The target is a LytTr DNA-binding domain-containing protein from Chitinophagaceae.

Target sequence: MNAMHAAMQQLNQAVPDSETAWKQFFQEYFPEKVLPDYKSRFLVKKGHQLISLAVSEIRYFYLRDKLTFVKMADNREHILDYTITEIERLISPERFFRVSRQFIISHEAIEKVLVSTHGKLRVEVKPLHPDPIIISRERVPAFKTWMGE

Starting minibinder: SPSEETLRRLETLAETMATYADEIIRLQEQLAKIDGEEDDKALAKRSSLYWEIFQRERGLRKTFKEFIRLLAQ

The two are predicted to dock like this:
């Protein structure tokens, strides 16, 4: 309340003219935790190369053998030096949802959602993943809300 | 100087933004309370909280854009 009134007084002097400019101005009056800056790219090392992966081209993330993999739209895979829990904090919930301990999927990755036993759901993804992706009963309500947004 | 109607509109938008910010802070406090908990129920709640926070962030950004638009008139 008081911080907003102070912001109104300051706005007469400097009106931001872009999304980036208003974000910077707004962060001065509200903590950064209110307006997080989600990652748009991941840097990975592959042999002697550094590869910059666009998050827009990522379909899903998964854990296998204690390594975090990223599946790209073109079916290529890379290993990320992040845990699934770390990735969940860094990427936008607009596109991505953590459906299990092992999987974070995008809207674009969903091919089918099938009803399973005991109130669970099974998700089929594209590009294809050989292991079943099971959404626990506890996660189903939030998953459905995210799916319909 | 802006009209009385414009000033009332700006005040309403500011109150809406403050409400979104308060809700985001409350949701962030809930995240903090379950920090480090790894059972499936806690992980599901954390994912739900990330989504709820994102929705308020979107609302806040939209309301801020309208507020700035009115100030530029």
């Amino acid at each position: 309340m008081n911080a907003m009134h102070a912001a109104m007084q300051q706005l007469n002097q400097a009106v931001p003219d872009s999304e980036t400019a208003w974000k910077q101005f707004f962060q001065e009056y509200f903590p950064e935790k209110v307006l997080p800056d989600y990652k748009s790219r991941f840097l990975v090392k592959k042999g002697h190369q550094l590869i910059s992966l666009a998050v827009s081209e990522i379909r899903y993330f998964y854990l296998r053998d204690k390594l975090t993999f990223v599946k790209m739209a073109d079916n290529r895979e890379h290993i990320l030096d992040y845990t699934i829990t770390e990735i969940e904090r860094l990427i936008s919930p607009e596109r991505f949802f953590r459906v299990s301990r092992q999987f974070i999927i995008s809207h674009e990755a969903i091919e089918k959602v099938l009803v399973s036993t005991h109130g669970k759901l099974r998700v089929e993804v594209k590009p294809l993943h050989p292991d079943p992706i099971i959404i626990s009963r506890e996660r189903v309500p939030a998953f459905k809300t995210w799916m319909g947004e | 100087s802006p009209s009385e109607e414009t000033l009332r509109r700006l005040e309403t938008l500011a109150e809406t933004m403050a409400t979104y910010a308060d809700e985001i802070i409350r949701l962030q406090e809930q995240l903090a309370k379950i920090d480090g908990e790894e059972d499936d129920k806690a992980l599901a709640k954390r994912s739900s909280l990330y989504w709820e926070i994102f929705q308020r962030e979107r609302g806040l950004r939209k309301t801020f854009k309208e507020f700035i638009r009115l100030l530029a008139q």

Every structure and binding effect here is a computed prediction, not a measurement.

## Round 1: Positions 44 and 65

Q: Is the Ala44Glu/Lys65Leu binder predicted to bind less or more avidly than the starting design?

A: Less avidly. In binder helix 2, Ala44 rests against target Glu138 and Arg139. Glutamate forms a salt bridge with the arginine, but may be uncomfortable beside the other acid. Leu65 only grazes target Pro16 and Trp22, where lysine had no stable contact, and the binder shifts. The starting design remains the running best.

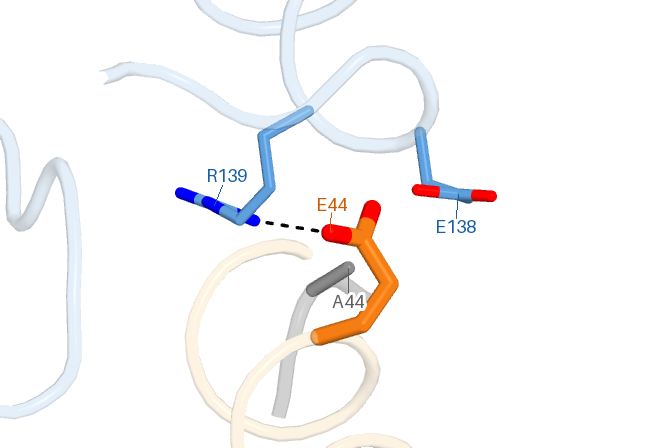
Ala44Glu beside target Glu138 and Arg139, with the old side chain gray, the new one orange and target residues blue. Dashes in these pictures mark polar contacts in a single prediction; the text goes by what most predictions agree on, which may be fewer bonds.

## Round 2: Positions 17 and 47

Q: Rate the predicted effect of Met17Ile/Ser47Glu: helps, hurts, or neutral?

A: It hurts badly, leaving no reliable binding pose. Binder Met17, in helix 1, touches target Met4, while Ser47, in helix 2, hydrogen-bonds to target Glu88 and touches Phe97. Replacing that small hydrogen-bond donor with an acid could repel Glu88.

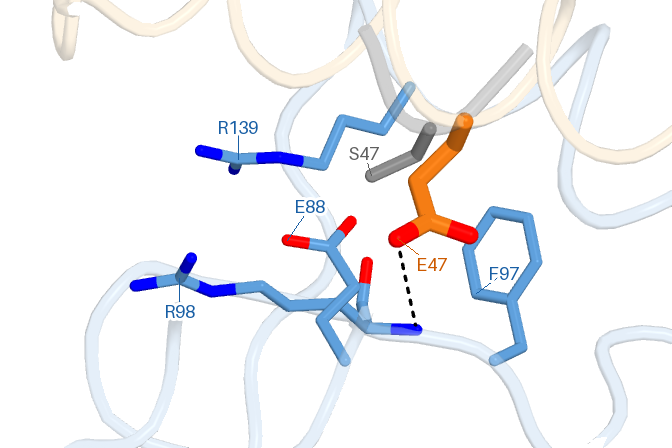
Ser47Glu with target Glu88, Phe97, Arg98 and Arg139.

## Round 3: Positions 21 and 47

Q: In which direction is Ala21Met/Ser47Val expected to shift affinity?

A: Sharply downward, and the binder cannot be placed with confidence. Methionine may crowd the spot where helix 1's Ala21 meets target Phe30, and valine lacks the hydroxyl that Ser47 offers target Glu88. Either could be responsible.

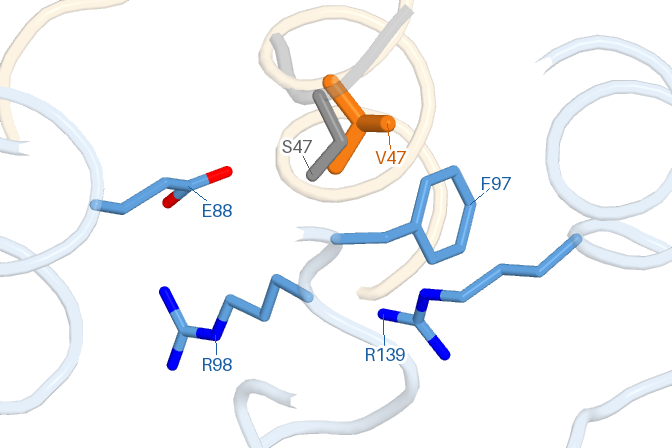
Ser47Val with target Glu88, Phe97, Arg98 and Arg139.

## Round 4: Positions 39 and 61

Q: Choose one label for Asp39Tyr/Arg61Phe: beneficial, detrimental, or neutral?

A: Detrimental, by prediction. In the binder's loop, Asp39 grazes target Arg101, whereas tyrosine hydrogen-bonds to the target backbone at Ser100 and Arg101. Phe61 keeps arginine's contacts with target Trp22 and Leu35, adding Glu19, Lys23 and Phe26. However, the binder shifts and its Glu38 loses a backbone hydrogen bond to target Arg101, so the local gains may carry costs elsewhere.

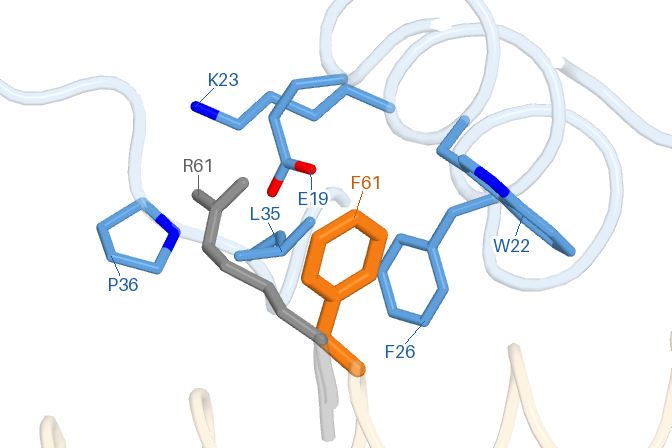
Arg61Phe with target Glu19, Trp22, Lys23, Phe26 and Leu35.

## Round 5: Positions 50 and 64

Q: Is Tyr50Ser/Phe64Met neutral for predicted binding?

A: No, it is very detrimental, and no dependable pose emerges. Binder helix 2 loses two rings: Tyr50, against target Glu88 and Arg89, and Phe64, against target Trp22, Phe25 and Phe26. Small serine and flexible methionine may be poor replacements for those broad surfaces.

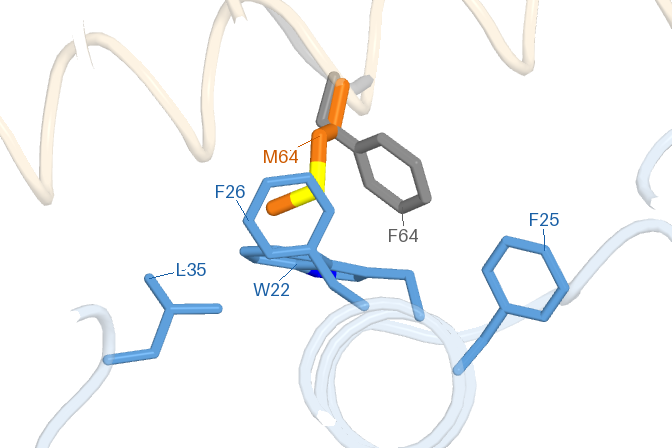
Phe64Met, laid onto the earlier pose, with target Trp22, Phe25, Phe26 and Leu35.

## Round 6: Positions 38 and 43

Q: Does Glu38Gly/Leu43Trp weaken or strengthen modelled binding?

A: Neither; it holds about steady. Glycine gives up the binder loop's backbone hydrogen bond to target Arg101. In helix 2, where Leu43 touches that same arginine, tryptophan spreads across target Arg98 through Arg101 and reaches Arg139. Gain and loss may cancel, and the starting design stays.

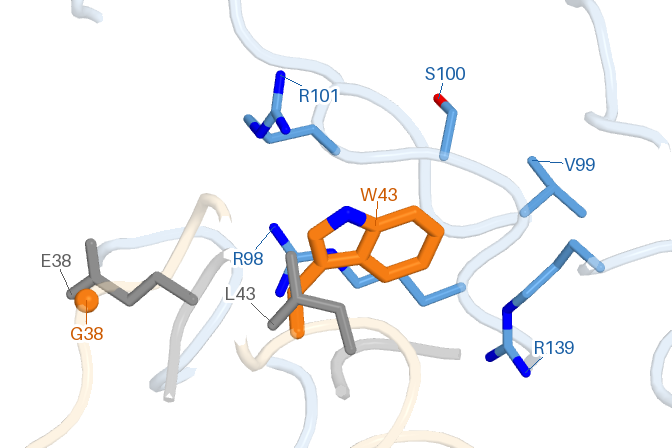
Glu38Gly/Leu43Trp with target Arg98, Val99, Ser100, Arg101 and Arg139.

## Round 7: Positions 40 and 64

Q: Should we expect Asp40Leu/Phe64Met to bind less or more avidly than the running best?

A: Far less avidly, with no trustworthy pose predicted. Binder Asp40 lightly touches target Arg101 and Glu138, so leucine puts a greasy group in charged surroundings. Phe64Met again removes the ring facing the target's aromatic patch, though neither appearance tests it alone.

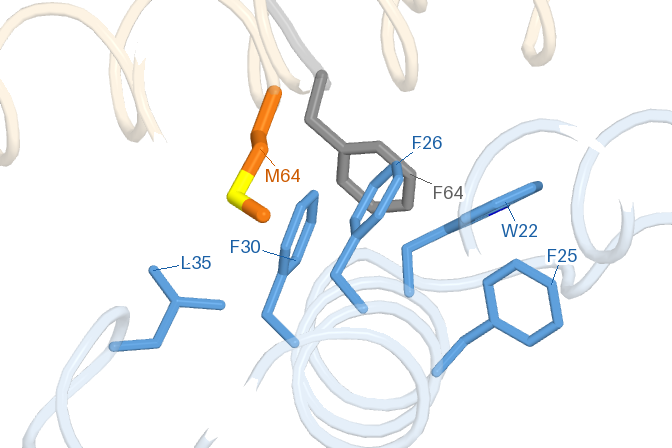
Phe64Met with target Trp22, Phe25, Phe26, Phe30 and Leu35.

## Round 8: Positions 50 and 55

Q: How does Tyr50Arg/Gln55Val rate: helps, hurts, or neutral?

A: It hurts predicted binding. Binder Arg50 hydrogen-bonds to the backbone of target Glu88 but loses tyrosine's contact with Arg89, perhaps through charge repulsion. Binder Ser47 also loses its hydrogen bond to that glutamate, and Val55 drops glutamine's faint contact with target Glu149.

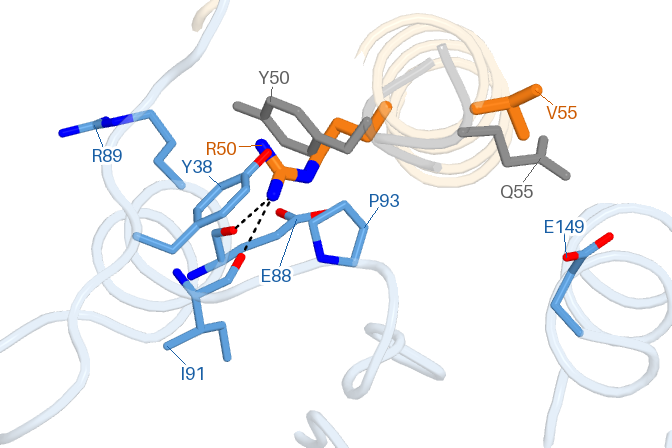
Tyr50Arg/Gln55Val with target residues including Glu88, Arg89 and Glu149.

## Round 9: Positions 50 and 61

Q: Which way does Tyr50Glu/Arg61Thr move predicted affinity?

A: Steeply downward, and the pose becomes uncertain. Glutamate replaces the binder's ring beside target Glu88 with a like charge. Threonine is probably too short to reproduce binder Arg61's packing against target Trp22 and Leu35.

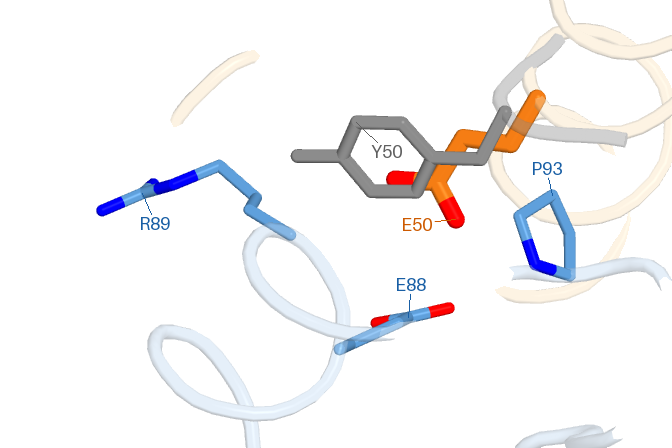
Tyr50Glu with target Glu88, Arg89 and Pro93.

## Round 10: Positions 48 and 60

Q: Which label fits Ser48Leu/Leu60Met: beneficial, detrimental, or neutral?

A: Beneficial, according to the prediction. Both sit in binder helix 2. Leu48 settles against target Ala142, which serine only brushes. Met60 trades leucine's glancing contacts with target Phe26 and Leu35 for packing against Trp22, Phe25 and Phe30. Binder Arg61 also gains a salt bridge to target Glu19. Fuller hydrophobic packing plausibly explains the gain, and this variant becomes the running best.

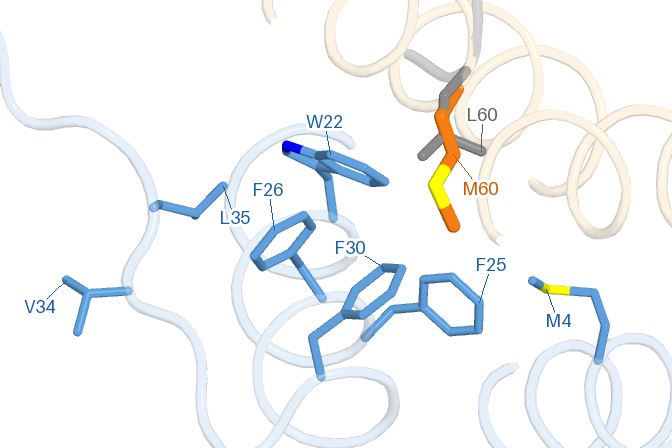
Leu60Met with target residues including Trp22, Phe25, Phe26, Phe30 and Leu35.

## Round 11: Positions 44 and 68

Q: Is Ala44Glu/Ile68Phe a neutral change?

A: No, it is predicted to be strongly detrimental. Binder Glu44 again pairs with target Arg139, and Phe68 reaches target Leu11, while isoleucine has no stable contact in the running best. But the binder shifts, separating its Ser47 and Leu48 from target Phe97 and Ala142. Those losses may outweigh the salt bridge.

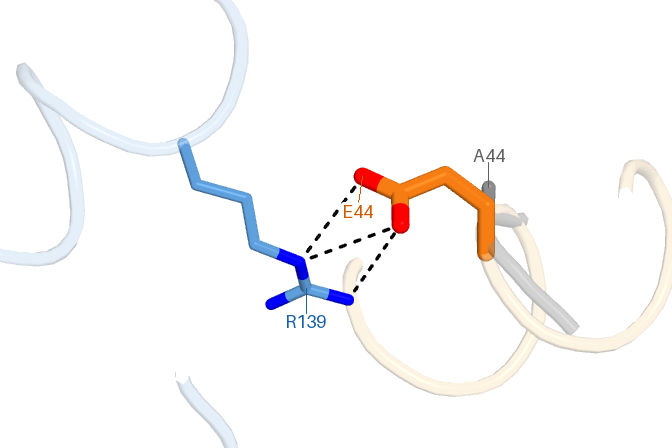
Ala44Glu with target Arg139, the old binder laid onto the new pose.

## Round 12: Positions 21 and 51

Q: Does Ala21Ile/Trp51Arg weaken or strengthen predicted binding?

A: It weakens it greatly. Binder Ile21 keeps alanine's contacts with target Tyr29 and Phe30 and adds Met4. In helix 2, Trp51 lies against target Pro93, Trp146 and Glu149; arginine keeps only the glutamate, forming a salt bridge. That charge pair seems a poor trade for nonpolar packing.

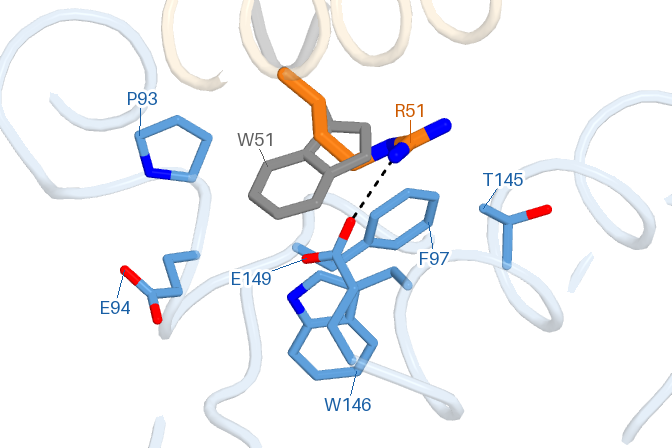
Trp51Arg with target residues including Pro93, Trp146 and Glu149.

## Round 13: Positions 25 and 43

Q: Is Ile25Lys/Leu43Glu modelled to bind less or more avidly than the running best?

A: About equally avidly, so it is not kept. In binder helix 1, Lys25 touches target Phe30 as isoleucine does. Glu43 exchanges packing against target Arg101 for salt bridges with Arg101 and Arg139. The cost of drawing charges out of water may offset their attraction.

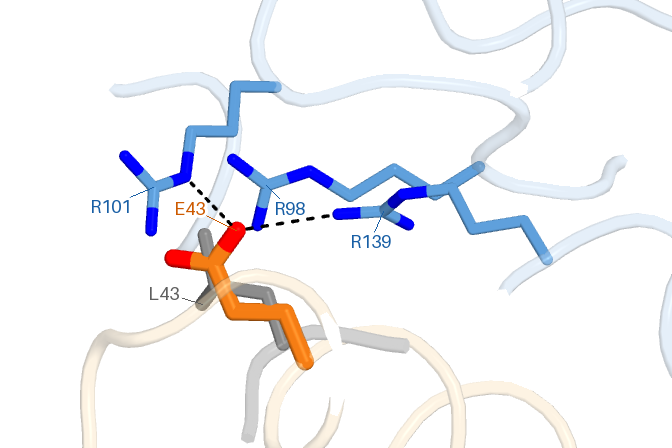
Leu43Glu with target Arg98, Arg101 and Arg139.

## Round 14: Positions 38 and 40

Q: Rate Glu38Asn/Asp40Gln: helps, hurts, or neutral?

A: It hurts predicted binding severely. Target Arg101 loses both the backbone hydrogen bond from binder Glu38 and the salt bridge that Asp40 makes in the running best. Asn38 finds no lasting partner, and Gln40 only skims the arginine. Since round 6 tolerates replacing Glu38, Asp40 may matter more, although Trp43 could be compensating there.

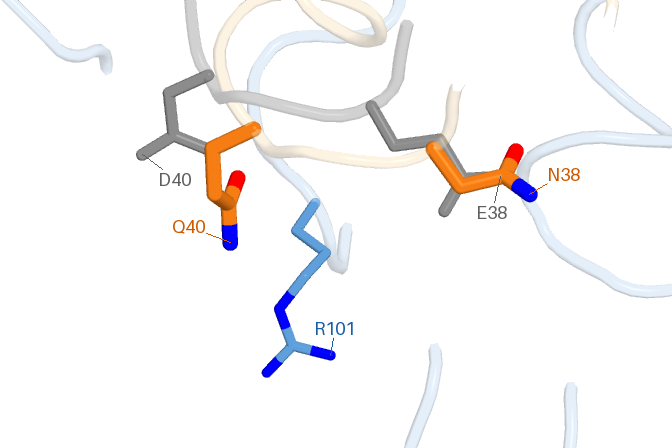
Glu38Asn/Asp40Gln with target Arg101.

## Round 15: Positions 38 and 51

Q: In which direction does Glu38Ile/Trp51Gln shift computed affinity?

A: Far downward. Binder Ile38 leans on target Arg101 without the former hydrogen bond. Gln51 retains target Trp146 but loses Pro93 and Glu149, and the binder shifts. As in round 12, a polar residue at 51 may suit this largely nonpolar patch poorly.

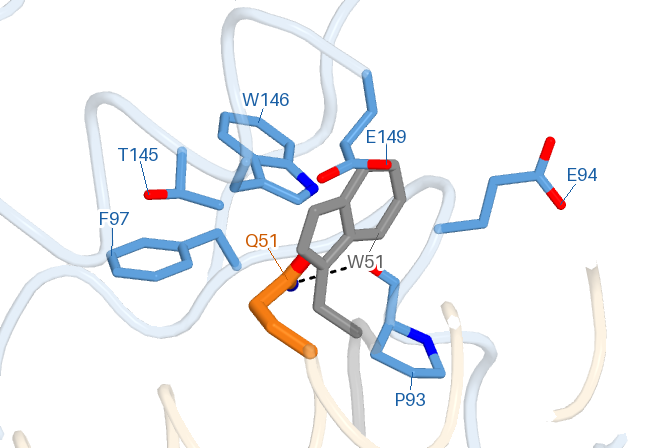
Trp51Gln with target residues including Pro93, Trp146 and Glu149.

## Round 16: Positions 40 and 61

Q: Would you label Asp40Leu/Arg61Asp beneficial, detrimental, or neutral?

A: Highly detrimental in the prediction, with no convincing pose. The substitutions remove the charges behind two salt bridges: binder Asp40 to target Arg101, and binder Arg61 to target Glu19. Asp61 could also repel that glutamate.

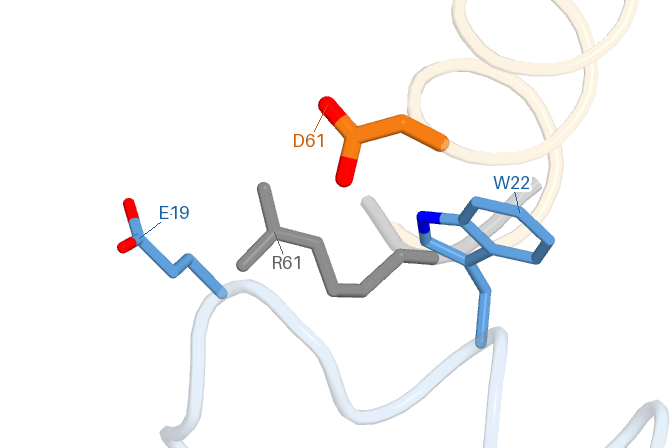
Arg61Asp with target Glu19 and Trp22.

## Round 17: Positions 18 and 48

Q: Is Ala18Lys/Leu48Ile neutral as far as predicted binding goes?

A: No, it is beneficial. The immediate contacts hardly explain why: Lys18 in binder helix 1 only brushes the target, as alanine does, and Ile48 keeps leucine's contact with target Ala142. The benefit may be indirect, since binder Trp51 gains packing against target Phe97 and a hydrogen bond to Thr145. Both substitutions enter the running best.

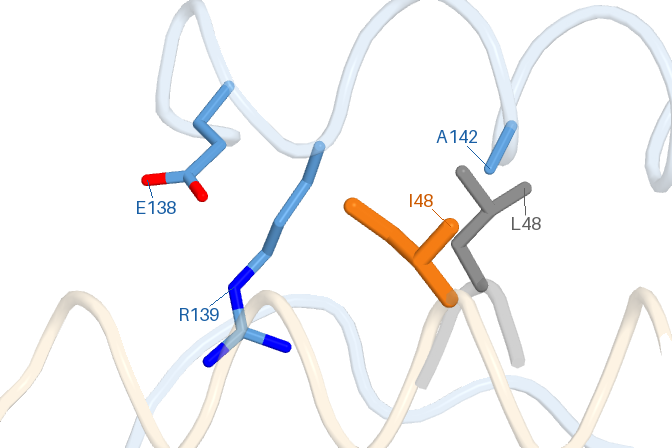
Leu48Ile with target Glu138, Arg139 and Ala142.

## Round 18: Positions 51 and 54

Q: Does Trp51Leu/Phe54Gly weaken or strengthen binding?

A: It strengthens predicted binding. Binder Leu51 keeps packing against target Ala142, Thr145 and Trp146, but gives up Pro93, Phe97, Glu149 and tryptophan's hydrogen bond. One helical turn along, Gly54 only grazes target Pro93 and Glu94, where phenylalanine rested. The binder shifts, bringing its Leu10 and Ala14 onto target Met8 and Met4. Shedding bulk while keeping position 51 nonpolar may allow a better overall fit. Both substitutions carry forward.

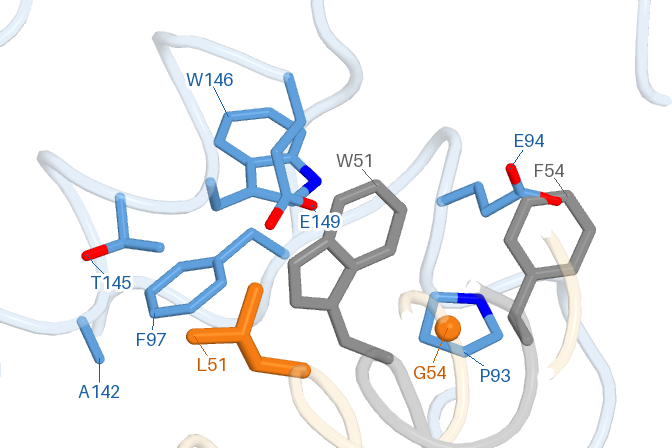
Trp51Leu/Phe54Gly with target residues including Pro93, Glu94, Ala142, Thr145 and Trp146.

## Round 19: Positions 51 and 54

Q: Is Leu51Met/Gly54Phe predicted to bind less or more avidly than the running best?

A: Far less avidly. Binder Met51 keeps target Thr145 and Trp146 but loses Ala142, while Phe54 regains target Pro93 and Glu94. Hydrogen bonds to target Tyr38, Thr85 and Arg98 disappear. The restored ring may obstruct the new fit, or methionine may fit less well than leucine. Neither is kept.

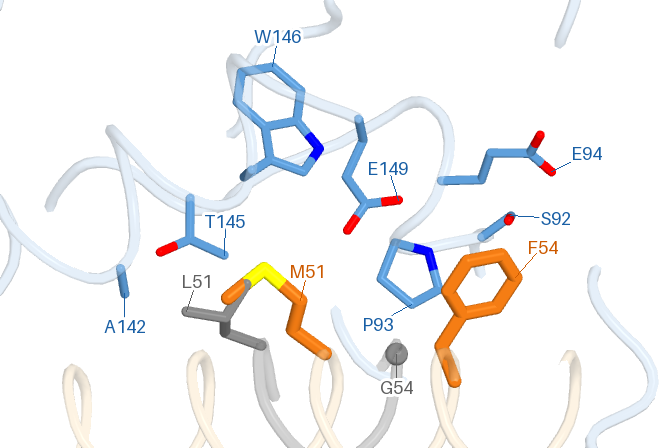
Leu51Met/Gly54Phe with target residues including Pro93, Glu94, Ala142, Thr145 and Trp146.

## What this target wants

The overall best design comes from round 18. It carries Ala18Lys/Ser48Ile/Trp51Leu/Phe54Gly/Leu60Met and is predicted to bind far better than the start, with a confidently modelled interface.

Final sequence: SPSEETLRRLETLAETMKTYADEIIRLQEQLAKIDGEEDDKALAKRSILYLEIGQRERGMRKTFKEFIRLLAQ

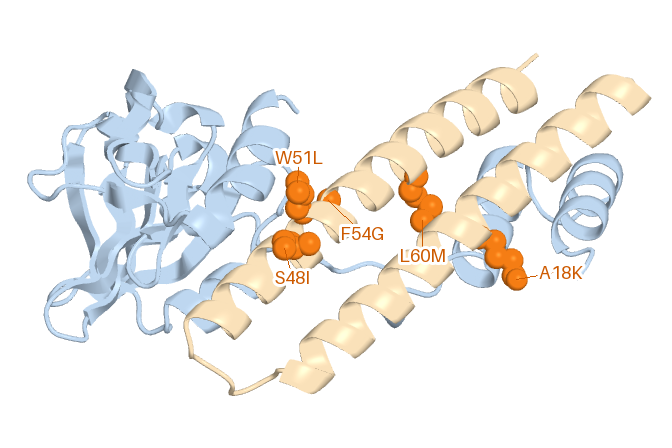
The final complex, with the target pale blue, the binder pale orange and side chains that differ from the start as orange spheres.

The predictions favor an interface carried mainly by binder helix 2, though paired substitutions leave individual contributions uncertain. They favor nonpolar Ile48 and Leu51 near target Ala142, with leucine also reaching Trp146 and accompanied by tiny Gly54. They also favor flexible, hydrophobic Met60 against target Leu35, and keeping two rings: Tyr50 against target Glu88 and Arg89, and Phe64 against target Trp22.

Among polar contacts, the predictions favor a small hydrogen-bonding serine at binder position 47, an acid at 40 facing target Arg101, and arginine at 61, which ends up joining binder Arg58 in pairing with target Glu94. Position 43 appears more permissive.

The changes to avoid, on these predictions, are glutamate at binder positions 44, 47 or 50, polar residues at 51, Met51 together with Phe54, and loss of the original charges at 40 or 61. An extra salt bridge or larger side chain is no guarantee of better predicted binding, so judge each by what happens across the whole interface.